How does a small helical protein grip a helical surface where greasy and charged side chains lie side by side? It has to cover leucines and aromatic rings without stranding a charge away from water. Our target, a DNA-binding transcriptional regulator of the ArsR family from the FCB group, poses this problem. Every structure and effect here comes from computation on the interface, and none from experiment.

The target sequence: MRKAKINGKTCIGTTQSQPETILLKRRIKQSTDEIKNLSLLFKTVGTETALKILYLLSIERELCVCDMAEILEMNVSAISHQLKRLSLFRLVSSERRGRTIFYSLRKNQFNEYLKDLFAVIDEVYEKANNLSIFTTNK

The starting binder: EDFFDRMFPDRNSKAYKEAKEQLRRSLEELVKSGSPDKAENFKAFLQQFMAMMVVSYLFYRRKRGGGSAAEAAAAAAE

The two are predicted to dock like this:
Amino acid sequence: MRKAKINGKTCIGTTQSQPETILLKRRIKQSTDEIKNLSLLFKTVGTETALKILYLLSIERELCVCDMAEILEMNVSAISHQLKRLSLFRLVSSERRGRTIFYSLRKNQFNEYLKDLFAVIDEVYEKANNLSIFTTNK
Amino acid sequence: EDFFDRMFPDRNSKAYKEAKEQLRRSLEELVKSGSPDKAENFKAFLQQFMAMMVVSYLFYRRKRGGGSAAEAAAAAAE
């Protein structure tokens, strides 16, 4: 019988099903690299700033850093930092036109899932009386 | 094969549609509870969405990787 504390309470684990425990350990071990990469992906996109940028780019075909900084009321450097991280993870792409760099979403399945998530969130908050969590001062 | 295409399978699957509906219901409950922190509500949904994706990937990998019939039978017996 295994004991552990969670929030000051004792947890008792089961001691049966040794073959089941071995199978679960193997499944986790075999998936460790993919779980690690998935965790890093969500840490990269899981900041409020990163999600606001991705939301704007899901609505607008492309935006420059100055546009995003103005819309989000944030420093250009903060926006640029997040865009660099998103670009390194291949979630956004950039195109230079003269002195201006434009960013857009790359086409991939994760960005399509993210658009579905934004749509669910917008629908629920609209139903609950008209506030998107991704718009400033709303 | 691209990481995103490998990790995020068919959006038309029954499993994805059911998970998306469960996400909607969970968000509705959080909004009804009157939580004042929209950012925390969003973080909770992102964590739930992440968990759904991890479970979906592990299930998808088992089908693709040809997991042993014994492993599948043991899981079904539980």

Each mutant is made from the running best and compared with it, and mutations name binder residues.

What happens if we combine R11Q, M53D, V54H and R62K? The mutant ranks far worse, and we keep the starting design. No reliable pose emerges, so we can only reason from the old contacts. Binder R11 formed a salt bridge with target D116, which glutamine cannot do, and binder M53 lay against target F42, a poor neighbour for aspartate.

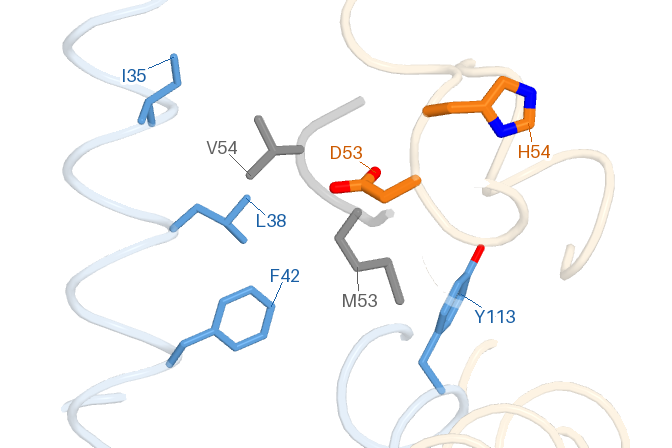
M53D and V54H, laid onto the earlier pose near target I35, L38, F42 and Y113, with old side chains gray, new ones orange and target residues blue. Only one of the repeated predictions is pictured each time, with dashes for its possible hydrogen bonds; the text goes by what most predictions agree on, which may be fewer bonds.

And F3M with K38E and F49H? Predicted binding is reduced, and again the complex cannot be placed with confidence. The original binder residues met target N37, Y125 and the Y113/L117 pair, respectively. Reversing a charge or making a nonpolar ring polar could each be costly.

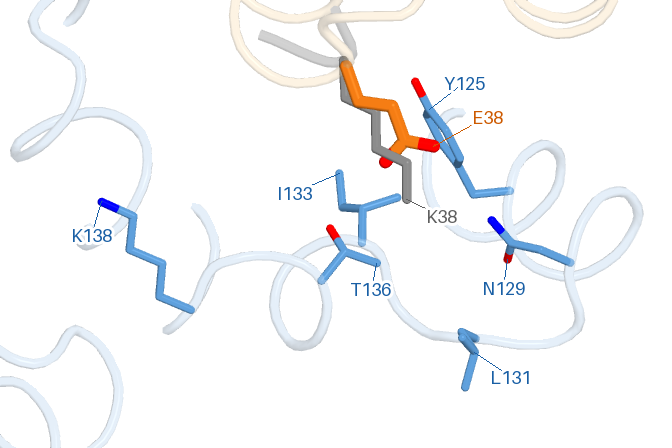
K38E near target Y125, N129, L131 and I133.

What do L27V, V31A, N41H and E71D do? Predicted binding is essentially unchanged, so they are not kept. On the binder's second helix, V27 still reaches target I121 and V124 and adds Y125, which A31 also touches. Smaller nonpolar groups seem adequate here, while the other two mutations make no lasting contact.

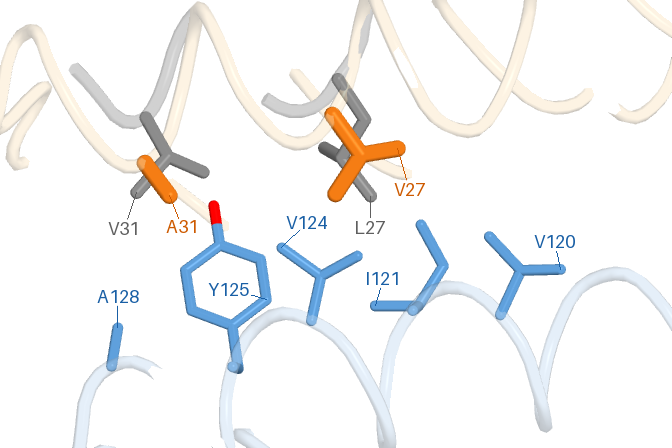
L27V and V31A beside target I121, V124 and Y125.

Suppose we make A39G and F42L in the third helix? This mutant outperforms the start in silico and becomes the running best. Binder L42 retains target L51 but gives up the ring's contacts with I121, I133 and F134, and G39 only grazes target E48. Elsewhere, salt bridges form from binder R61 to target E34 and binder E71 to target R27. Perhaps the smaller residues let the binder settle differently.

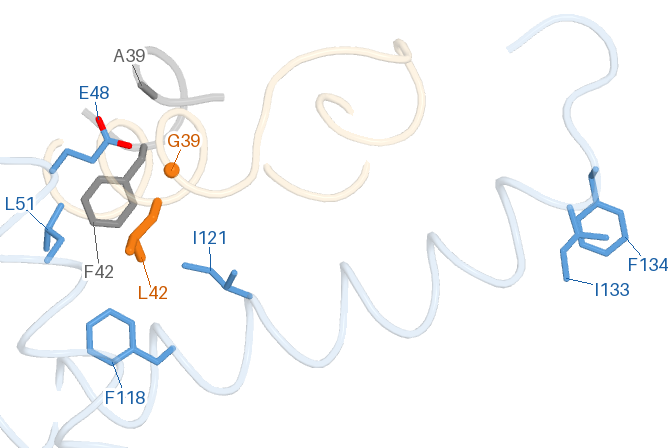
F42L and A39G near target E48, L51, I121, I133 and F134.

Next, how do L42V, M53F and A75Y fare? They score below the running best and are dropped. Binder V42 loses target L51, suggesting that valine is too short. Binder F53 trades target Y113 for F42 and F110, Y75 finds no steady partner, and the bridge to target R27 disappears.

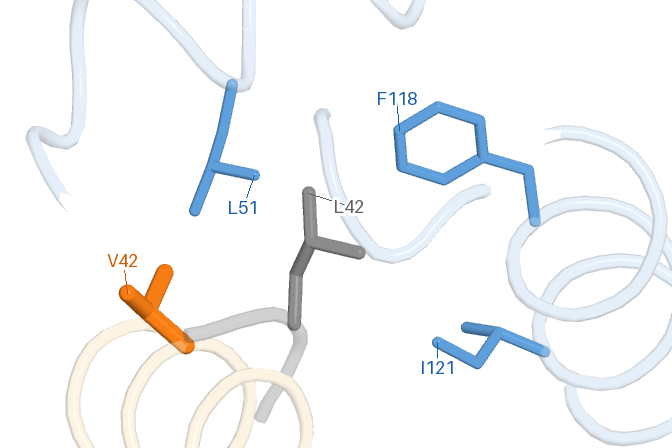
L42V near target L51, F118 and I121.

What about E1Q, F45M, L46F and S68T together? Predicted binding is improved, and all four are carried forward. Binder F45 only brushed target L117, whereas flexible M45 lies against I121 and Y125. Binder F46 keeps target V45 and L51 and adds G46 and L114. Binder T68 meets target R27, and Q1 skims R90. Fuller nonpolar packing is a plausible cause, though no mutation is tested alone.

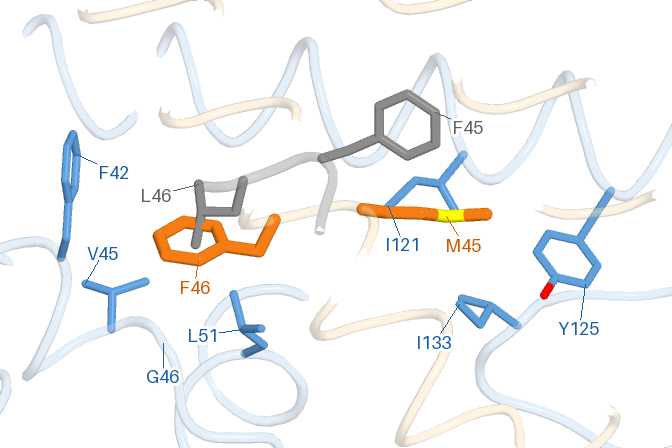
L46F and F45M among target V45, G46, L51, I121 and Y125.

Where do F4N, E28Q and N41F take us? Far below the running best, which stays. In the binder's first helix, N4 hydrogen-bonds to the target backbone but loses the ring's contacts with target L41 and L91. Binder Q28 forfeits the salt bridge to target K127, and F41 replaces a hydrogen bond to target Y125 with packing. The new contacts apparently cannot repay those losses.

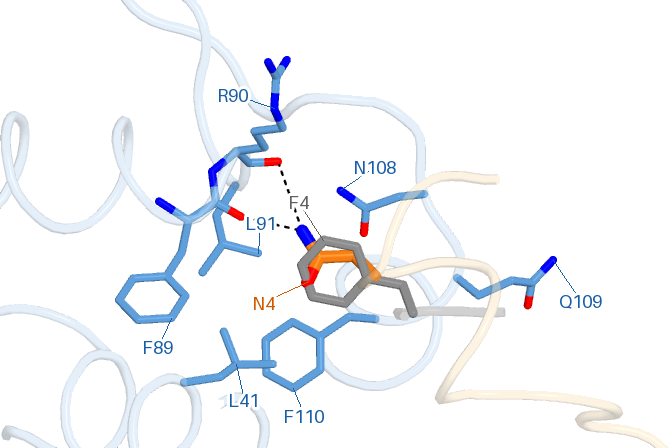
F4N near target L41, F89, R90, L91 and F110.

How does the target receive R11E, F49W and A73V? The mutant underperforms badly in silico and is set aside. Binder R11, in a loop, paired with target E112 and D116; glutamate loses both salt bridges and brings a like charge, despite hydrogen-bonding to Q109. Binder W49 bonds to the backbone of target Y113 but loses L114, while V73 has no stable contact.

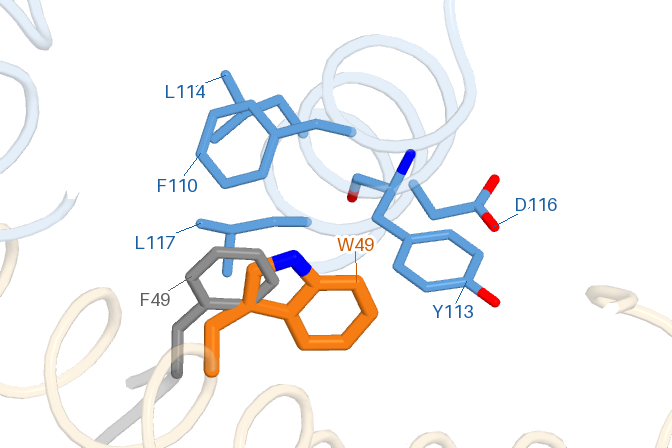
F49W beside target Y113, L114, D116 and L117.

Now, what of V31F with T68Y? This pair is far inferior by the score and is not retained. Binder F31 leaves target V124 and Y125 for A128, and Y68 loses target R27. Since valine and alanine both reached Y125, position 31 may lack room for a ring.

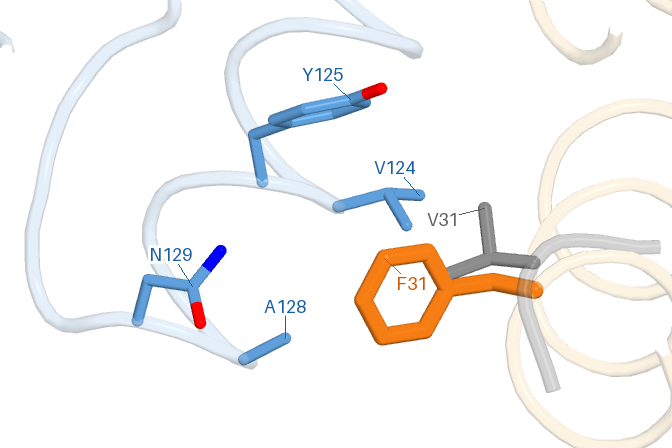
V31F near target V124, Y125 and A128.

What follows from L42Y and M52K? The mutant ranks worse, leaving the running best in place. Binder Y42 gains target Y55, F118 and I121 and a hydrogen bond to D122, but abandons L51, I133 and F134. Binder K52 loses a faint contact with target Y113. Both valine and tyrosine at 42 let go of target L51, hinting that this contact matters.

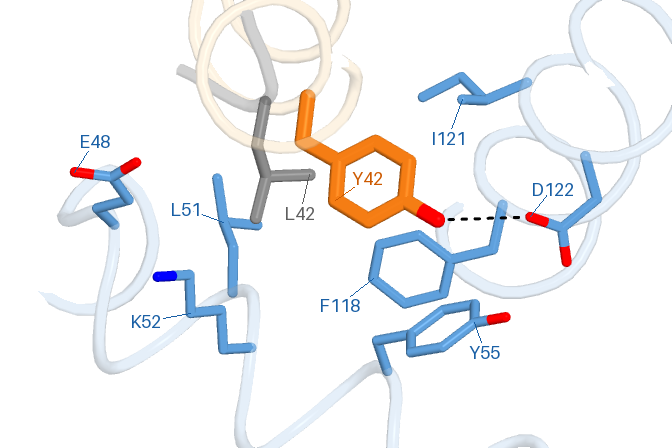
L42Y among target L51, Y55, F118, I121 and D122.

How much difference do Q1L and Y16H make? Predicted binding is sharply reduced, so neither is kept. Yet binder H16, like the tyrosine, touches target Y113 and hydrogen-bonds to D116, and position 1 remains marginal. These local contacts do not explain the drop, although elsewhere binder R6 loses its bridge to target E34 and binder P9 its backbone bond to target Y113.

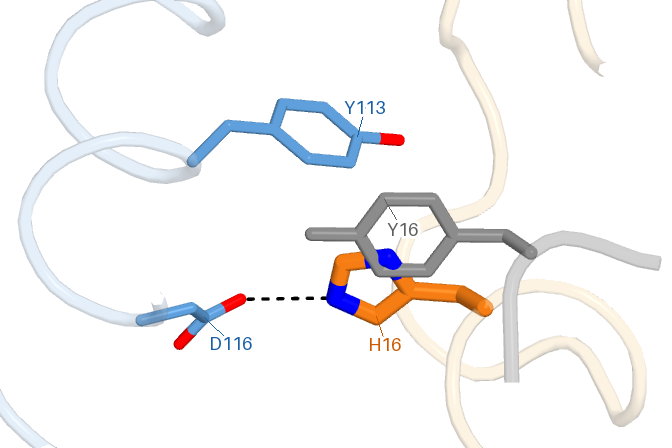
Y16H beside target Y113 and D116.

What if we introduce F8L, N41L and M50E? The mutant scores above the running best and replaces it. The pose shifts, with binder L8 holding target F110 and Y113 but releasing L38, L41 and Q109. Binder L41 exchanges a hydrogen bond to target Y125 for nonpolar contact with I121 and Y125. Binder E50 stays against target F42 as methionine did, and the contacts offer no clear reason for a charge to suit that spot.

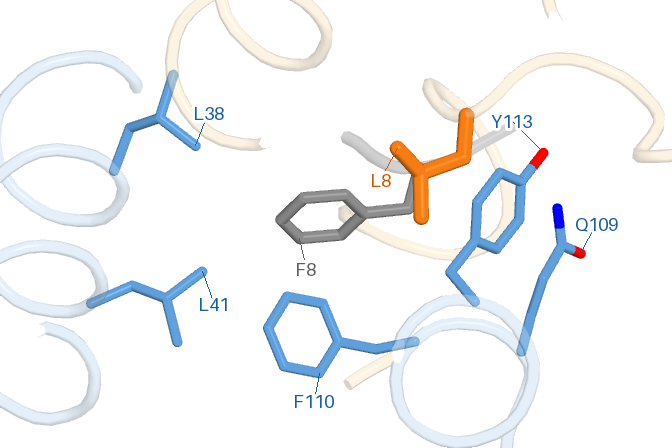
F8L near target L38, L41, Q109, F110 and Y113.

How do L23F and K43Y compare? They rank far worse and are discarded. Binder F23 extends from target L117 to V120 and I121, while Y43 touches target G46 instead of E48. Removing a lysine beside that acid may hurt, or the added bulk may displace the binder, whose first helix loses contacts with target E34 and L38.

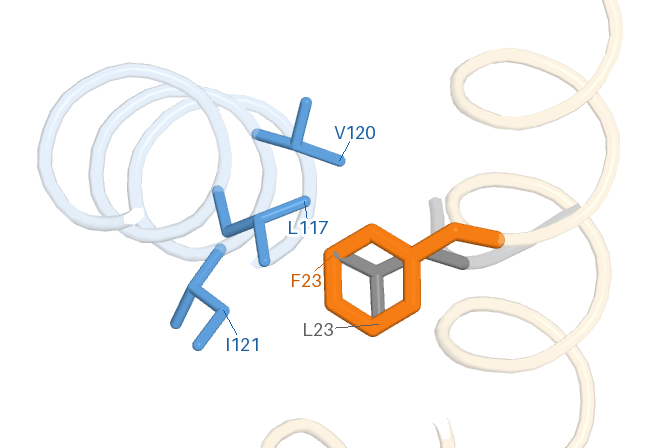
L23F against target L117, V120 and I121.

Do Y16F and A69P change anything? The two designs rank about level, and the running best stands. Binder F16 cannot hydrogen-bond to target D116 but lies against Y113, D116 and L117, while position 69 stays off the interface. The hydroxyl therefore looks dispensable.

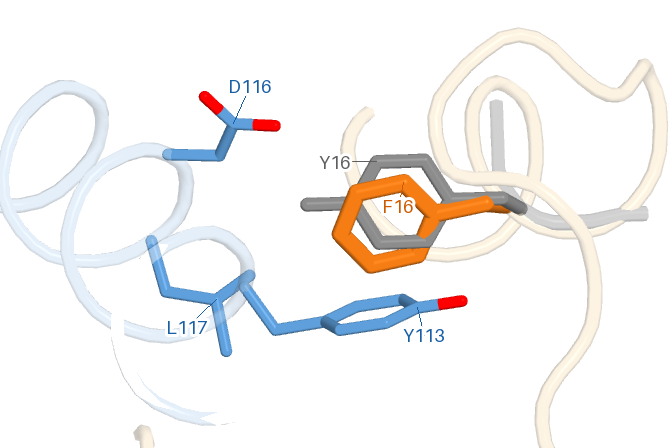
Y16F beside target Y113, D116 and L117.

What is the effect of P9V, F49Q and R64Y? Predicted binding is reduced, and we do not adopt them. The pose moves, and binder V9 loses the backbone hydrogen bond to target Y113. Binder Q49 bonds to Y113 and keeps L117, but gives up target F110 and L114, probably a poor trade on so greasy a patch. Binder Y64 cannot maintain arginine's salt bridge to target E34.

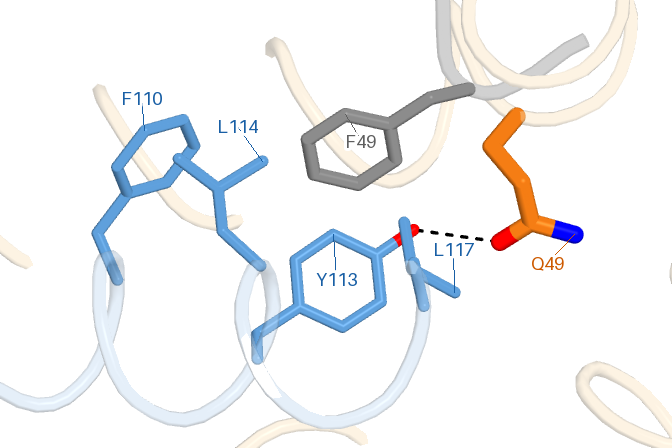
F49Q near target F110, Y113, L114 and L117.

And if we make L8F and E50M, restoring two original residues? The mutant is far inferior by the score and is not kept. Both positions keep their partners, target F110 and Y113 for one and F42 for the other, so their own contacts leave the result unexplained. Elsewhere, contacts with target Q30, L38 and Y113 are lost. Since binder L41 is still present, the earlier gain evidently needs leucine at 8, glutamate at 50, or both.

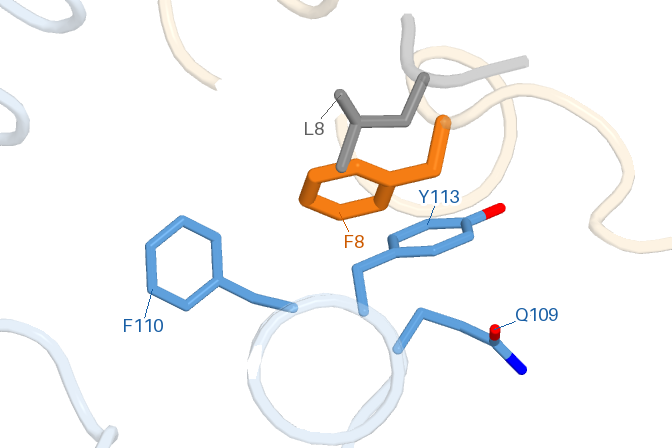
L8F near target Q109, F110 and Y113.

The best design overall thus carries E1Q, F8L, A39G, N41L, F42L, F45M, L46F, M50E and S68T. It ranks far better than the start, and its interface is predicted with confidence.

Its sequence: QDFFDRMLPDRNSKAYKEAKEQLRRSLEELVKSGSPDKGELLKAMFQQFEAMMVVSYLFYRRKRGGGTAAEAAAAAAE

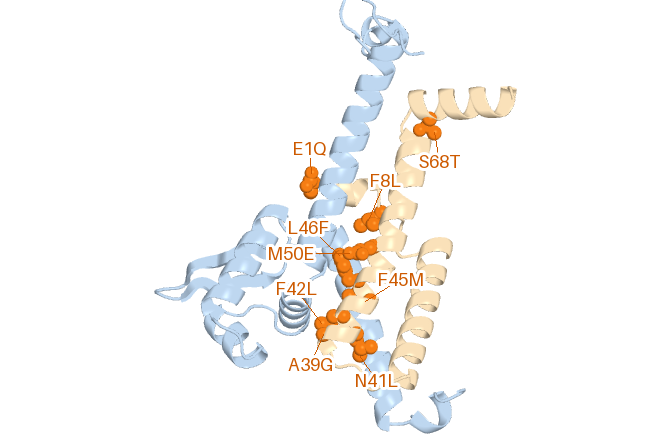
The whole final complex, with the target pale blue, the binder pale orange and side chains that differ from the start as orange spheres.

So what does this target want? The predictions favor a nonpolar core on the binder's third helix: leucine at 41 and 42, methionine at 45, and phenylalanine at 46 and 49, covering target L51, F110, Y113, L114, L117, F118, I121 and Y125. They also favor binder F4 against target L38 and L41, the pairing of binder L8 and E50, a six-membered aromatic ring at 16, and modest nonpolar side chains at 23, 27 and 31. Around the rim, the preferred design sets binder R11, R24, E28 and R64 against target D116, E123, K127 and E34, respectively.

The predictions discourage removing the positive charge at binder position 11, putting rings at 23 or 31, using valine or tyrosine at 42, and trading the phenylalanines at 4 or 49 for hydrogen bonds. Because the mutations came in groups, each of these preferences is an inference.